Side-chain swaps in a nanobody directed at a CheY-like receiver domain

The starting design was a 121-residue nanobody, modelled with its three binding loops (CDR1 to CDR3) against a helix and neighbouring loops of a CheY or CheY-like receiver domain from Parafilimonas. All structures and outcomes here reflect a model's predictions rather than laboratory measurements.

Target sequence: MPAFDKVLFIDDDIITVKICERLIKLTDFAAEFVSCEDGSKAQTFLMKNTDNLPDLIFVDLNMSVMNGWEFIEWFNVWSETITKDIPVYIFSSSLYKEDYDRASSYKTAGFIIKPITVEHLSKITAKYAST

Starting nanobody: EVQLVESGGGLVQPGGSLRLSCAASGSISNIRLQAWYRQAPGKGRELVAGINRRGRTLYADSVKGRFTISRDNAKNTLYLQMNSLRPEDTAVYYCAFHKKNPVTGELKVYWGQGTLVTVSS

Predicted complex (target, then binder):
Amino acid sequence: MPAFDKVLFIDDDIITVKICERLIKLTDFAAEFVSCEDGSKAQTFLMKNTDNLPDLIFVDLNMSVMNGWEFIEWFNVWSETITKDIPVYIFSSSLYKEDYDRASSYKTAGFIIKPITVEHLSKITAKYAST
Amino acid sequence: EVQLVESGGGLVQPGGSLRLSCAASGSISNIRLQAWYRQAPGKGRELVAGINRRGRTLYADSVKGRFTISRDNAKNTLYLQMNSLRPEDTAVYYCAFHKKNPVTGELKVYWGQGTLVTVSS
Repeated sequence: MPAFDKVLFIDDDIITVKICERLIKLTDFAAEFVSCEDGSKAQTFLMKNTDNLPDLIFVDLNMSVMNGWEFIEWFNVWSETITKDIPVYIFSSSLYKEDYDRASSYKTAGFIIKPITVEHLSKITAKYAST
Repeated sequence: EVQLVESGGGLVQPGGSLRLSCAASGSISNIRLQAWYRQAPGKGRELVAGINRRGRTLYADSVKGRFTISRDNAKNTLYLQMNSLRPEDTAVYYCAFHKKNPVTGELKVYWGQGTLVTVSS
């Protein structure tokens, strides 16, 4: 059985999304993988699917339409309109301390440096799937 | 229990301004979101603006740049400054406080009585 029912990846890089999808399936991390190419499309997806929300969100910081910071800021407020607690992971290539410091001013579950790994997924599973 | 009393609605001409107030009393220490909703005739209730515990805000696209949500924690009062009003802003405006049970995660929404805003020439 997958550890999670549904995960949402928000990233405009189609190659990255395909690699993440393959890893999610290989590790049986989630039953369903959903992706959105920018924060605006993710916002629309979430608002239209409040009865079938993802269990986890991974969001890239650098996107052209609505970047990851703009999405996180919106989600931190909007999530207070729903019952489900949905952890949001920053998923970025950034190694800058400024990005880590900025991330601490938002409610997030963590900061994952690309590429996503089996170890990253295993730690998340251990955190949320334990009884 | 949370009790909310709205004020400040009325009739205003297009381009005008109004400031809505929502006075809160009761058990307000665990509120996760303070928000304004509106309901136009024949339409569903929609979120207009929200402010969370950390002070971050959200606005509906239709009101961005025209409306400003704010609060005065000392007075337990939530505000909505409404500028550049348009006929399509005509609605009953509701104050809402969202409270999550910290153990079960259940969401309880407390509503005010509503205050009518009419934008007409």

Residues are numbered sequentially along each chain, not by an antibody scheme. In CDR1, R32 and L33 lay against target E80. In CDR2, R54 and R56 hydrogen-bonded to the backbone of target S105, R56 also reached target E73 and Y106, and L58 covered a hydrophobic patch. In CDR3, H98 met target E80 and T81, and L107 touched target I82. In each round a script swapped nanobody residues in the working design, the best obtained so far.

Round 1 introduced R32L/L33Y/G105P. R32 and L33 had rested on target E80, while G105 grazed target T83. The modelled interaction became much weaker, with no reliable pose. Removing a positive charge near a glutamate may have contributed, but the swaps could not be separated.

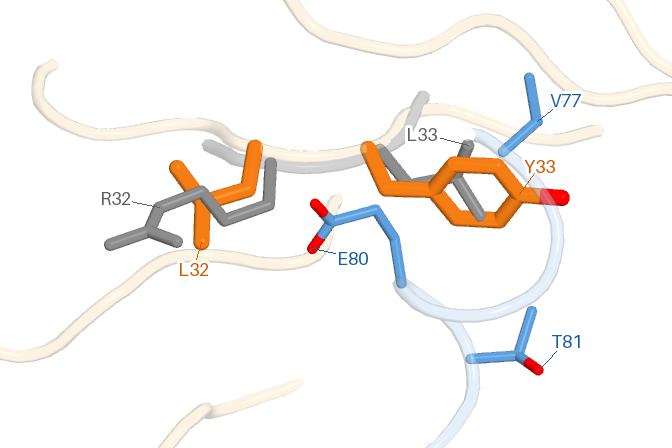
L33Y and R32L, overlaid on the earlier pose near target V77, E80 and T81, with old side chains gray, new ones orange and target residues blue. These views use one predicted model apiece and draw its polar contacts as dashes; some don't hold up in repeat predictions, and the text doesn't count them.

Round 2 altered CDR3 with H98L/K100S/E106Y. H98 had hydrogen-bonded to the backbone of target E80 and touched T81, K100 had brushed target I82 and T83, and the nanobody's E106 had no stable partner. By the model, this variant was far less likely to bind. Its placement was uncertain, and although leucine could not have kept the histidine's hydrogen bond, that was only one possible cause.

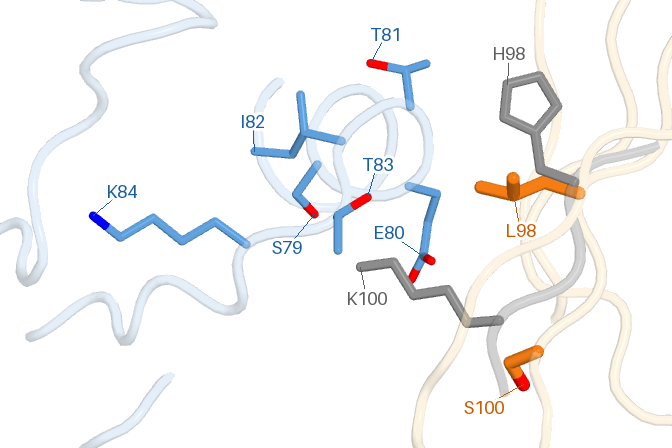
H98L and K100S, overlaid on the earlier pose beside target residues S79 to K84.

In round 3, G50F/L58Y/H98S replaced a glycine that skimmed target V77, the leucine covering target W74, V77 and W78, and the histidine beside target E80 and T81. Predicted binding fell sharply, leaving no dependable pose. The added aromatic rings may have crowded the helix.

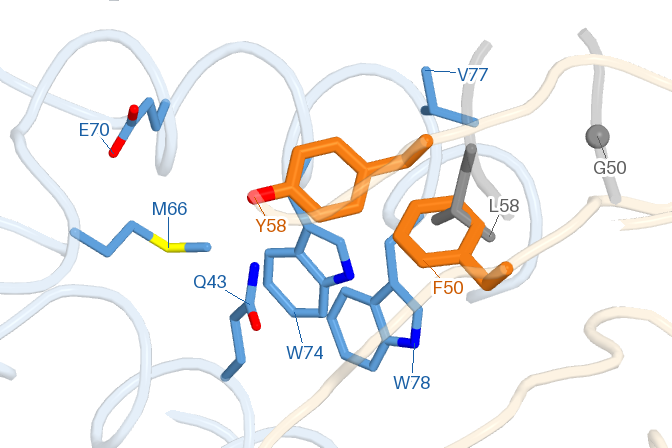
L58Y and G50F near target W74, V77 and W78.

Round 4 changed only the leucine on target W74, V77 and W78, through L58M. The modelled interaction grew stronger, and this became the working design. M58 kept W74 and V77 but not W78, so the contacts alone did not explain the gain. Methionine's flexible, unbranched chain may have fitted the hydrophobic surface more comfortably.

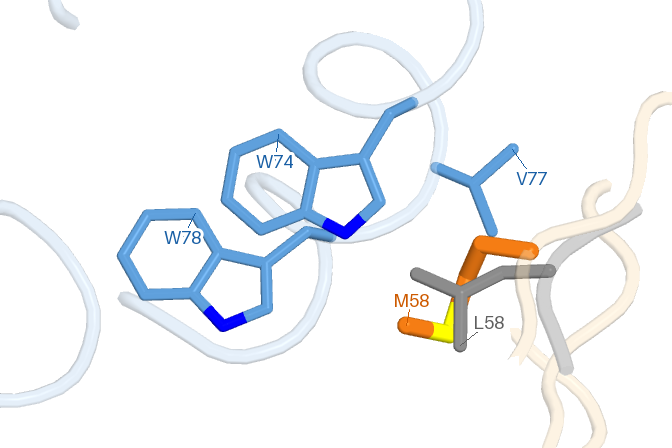
L58M beside target W74, V77 and W78.

Round 5 brought R32Q/G50T/T57S. In the working design, R32 formed a salt bridge with target E80 while lying close to the like charge of target K107; G50 and T57 only brushed target V77. The model judged binding much less likely and settled on no clear pose. If glutamine relieved any repulsion from the lysine, that apparently did not offset the lost salt bridge or the other swaps.

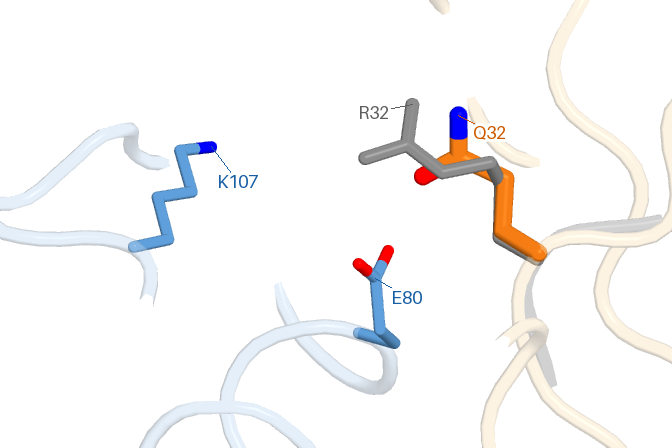
R32Q, overlaid on the earlier pose near target E80 and K107.

The swaps of round 6 were R56L/M58A/H98K. R56 had formed a salt bridge with target E73, hydrogen-bonded to S105 and leaned on Y106. M58 had covered target W74 and V77, and H98 still met target E80 and T81. A much weaker modelled interaction followed, without a trustworthy pose. Alanine would have left the hydrophobic patch largely uncovered, though the blame could not be assigned to one swap.

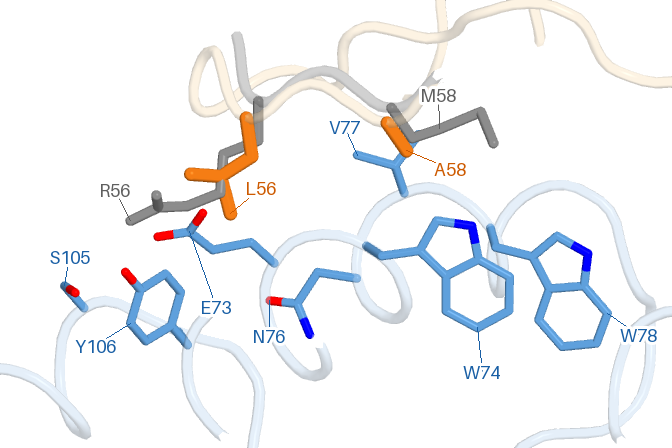
R56L and M58A among target E73, W74, V77, S105 and Y106.

Round 7 applied R32N/R54N/L107P. R32 had paired with target E80, R54 now only grazed target S105 and Y106, and L107 rested on target T81. The variant was far less likely to bind, by the model, and could not be placed reliably. Proline may have distorted CDR3, and the loss of positive charge offered another explanation.

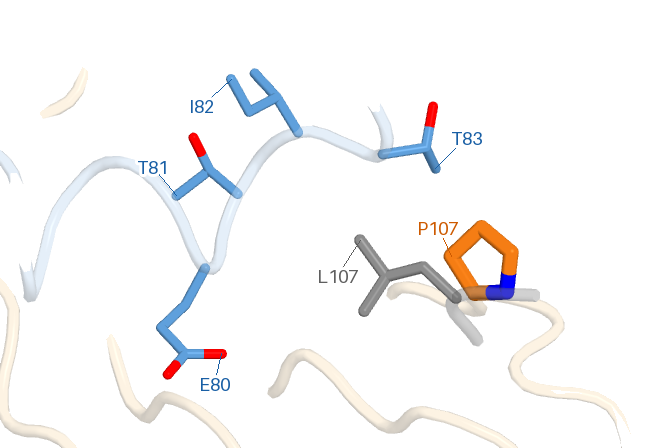
L107P near target E80, T81, I82 and T83.

Round 8 tested H98F alone, replacing the histidine that touched target T81 and hydrogen-bonded to the backbone of E80. The modelled interaction weakened. F98 still lay against T81, but its ring could not donate the hydrogen bond. Elsewhere, R56 lost its salt bridge with target E73 and R32 was no longer close to target K107, suggesting that the pose had shifted.

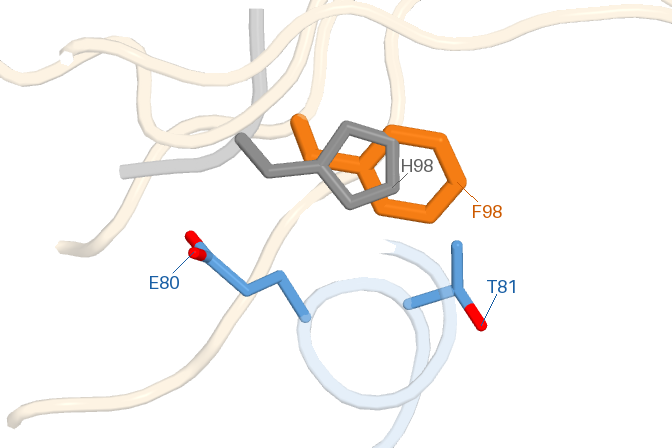
H98F beside target E80 and T81.

In round 9, L107E exchanged the leucine on target T81 for a glutamate. Binding became much less likely in the model, which found no convincing pose. A carboxylate is costly to bury in a packing site, and nearby target E80 may also have repelled it.

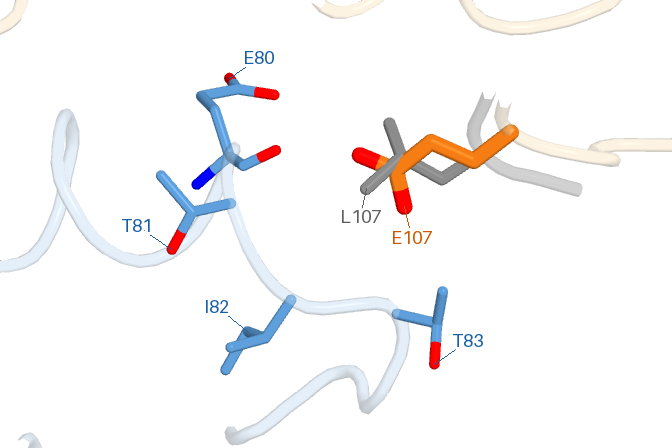
L107E near target E80, T81, I82 and T83.

Round 10 combined R32S/N52G/L107Y, replacing the arginine paired with target E80, an asparagine lying on target V77 and the leucine on target T81. The predicted interaction was far weaker, and the pose was undefined. Each swap disturbed an existing contact, so any of them could have been responsible.

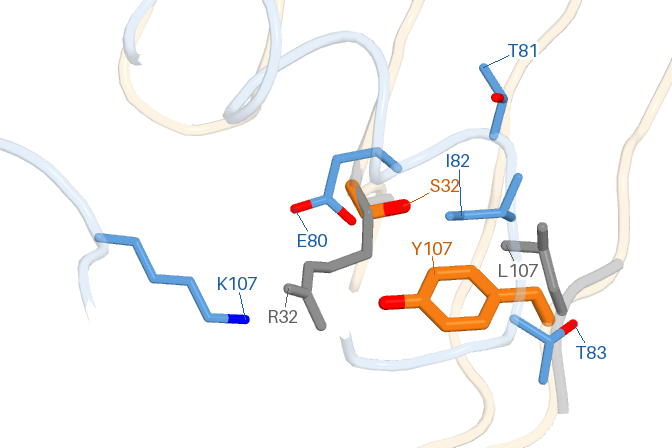
L107Y and R32S, overlaid on the earlier pose near target E80, T81, I82 and K107.

Round 11 made the swaps R56L/H98F/K100R. R56 had engaged target E73, S105 and Y106, H98 had met target E80 and T81, and K100 had no lasting contact in the working design. Together they strengthened the modelled interaction, and all were carried forward alongside M58. L56 settled against target N76 and Y106, F98 lay on T81, and R100 hydrogen-bonded to the backbone of target I82 and T83.

Arginine's guanidinium group is well suited to exposed backbone carbonyls, and its new hold on this loop may have compensated for the polar contacts given up. No swap could be credited individually. H98F had been unfavorable alone and R56L had appeared in a much weaker variant, so their value seemed to depend on the accompanying residues.

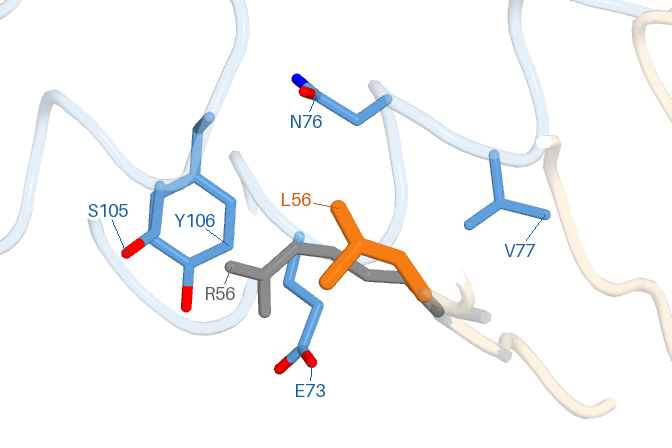
R56L among target E73, N76, V77, S105 and Y106.

Round 12 introduced G50Y/R54L/L107H into the new working design, where G50 skimmed target V77, R54 hydrogen-bonded to the backbone of target S105, and L107 lay on target T81 and I82. The model rated binding far less likely and gave no reliable placement. Crowding at position 50, the lost hydrogen bond and a polar ring at position 107 were all plausible causes.

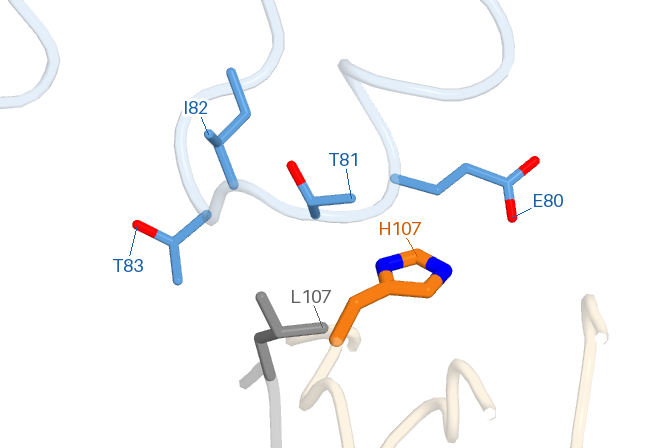
L107H near target E80, T81, I82 and T83.

Round 13 tested R100I, replacing the arginine bonded to the backbone of target I82 and T83. The modelled interaction became much weaker. I100 made no persistent contact, and the interface rearranged. R32 lost its salt bridge with target E80, R54 its bond to S105 and L56 its contact with N76. New contacts, from L33 to target T81, N52 to target E80 and D61 to target S40, did not make up the difference. This suggested that R100 helped hold the whole pose, a role that a short nonpolar chain could not fill.

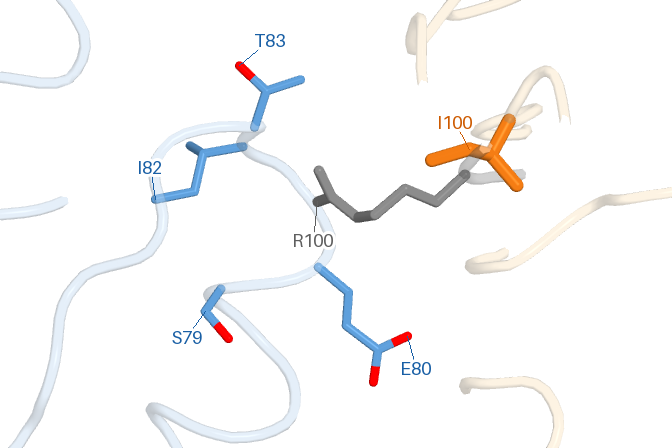
R100I near target S79, E80, I82 and T83.

In round 14, L56V/F98V/R100L shortened the side chains on target N76 and Y106, on target T81, and at the backbone of target I82 and T83. The predicted chance of binding dropped steeply, with no clear pose. Leucine, like isoleucine, could not reproduce the hydrogen bonding of R100, and the smaller valines may have loosened the packing.

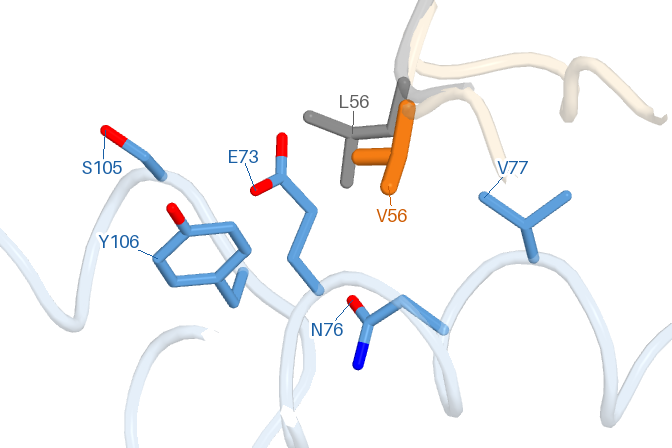
L56V, overlaid on the earlier pose near target N76, V77 and Y106.

Round 15 substituted phenylalanine for the leucine on target T81 and I82, as L107F. By the model, binding was much less likely, and no pose was well supported. Since both a charged residue and a hydrophobic ring had fared poorly as lone swaps here, the site probably required leucine's size and shape as well as its nonpolar character.

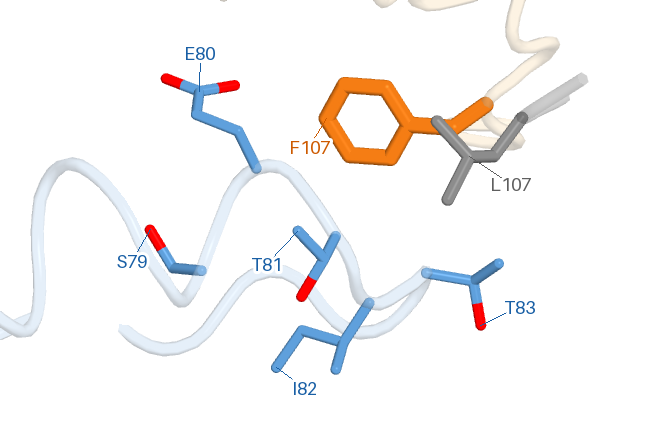
L107F beside target residues S79 to T83.

Round 16 applied S29A to a CDR1 serine with no regular target contact. The modelled interaction was essentially unchanged, and the swap was not kept. Alanine also made no lasting contact, as expected for a position away from the interface.

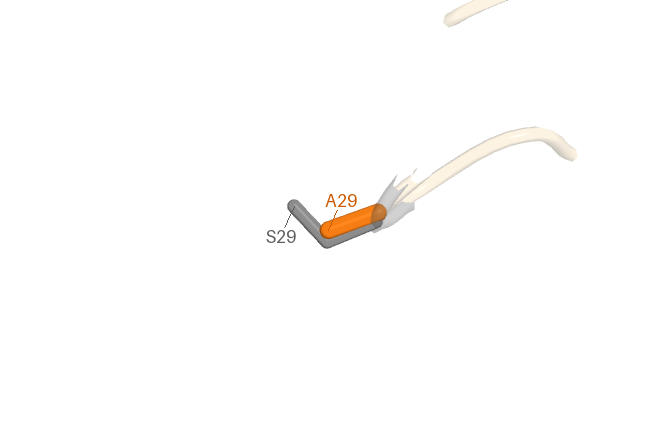
S29A, with no target residue close enough to be drawn.

The best design was therefore that of round 11, carrying R56L/L58M/H98F/K100R relative to the start. Its modelled interaction was far stronger than the original's, although the predicted interface was only moderately confident.

Final nanobody: EVQLVESGGGLVQPGGSLRLSCAASGSISNIRLQAWYRQAPGKGRELVAGINRRGLTMYADSVKGRFTISRDNAKNTLYLQMNSLRPEDTAVYYCAFFKRNPVTGELKVYWGQGTLVTVSS

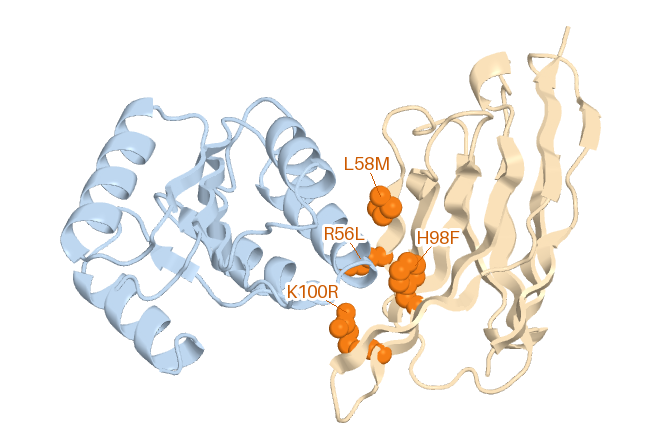
The final complex, with the target pale blue, the nanobody pale orange and the side chains that differ from the start as orange spheres.

The predictions favored a binder that packed hydrophobic side chains along the target helix and held its edges with arginines. The best-supported choices were methionine at nanobody position 58 over target W74 and V77, arginine at 100 for the backbone of target I82 and T83, and leucine at 107 on target T81 and I82. L56, on target N76 and Y106, and F98, on target T81, were favored only in combination with R100. R32 and L33 at target E80, and R54 at target S105, completed the interface, though none was tested alone.

The predictions argued against a nonpolar residue at nanobody position 100, and against an acidic or aromatic one at 107. Replacing R32 or enlarging G50 also accompanied much weaker modelled binding every time, but always alongside other swaps, so those warnings were less certain.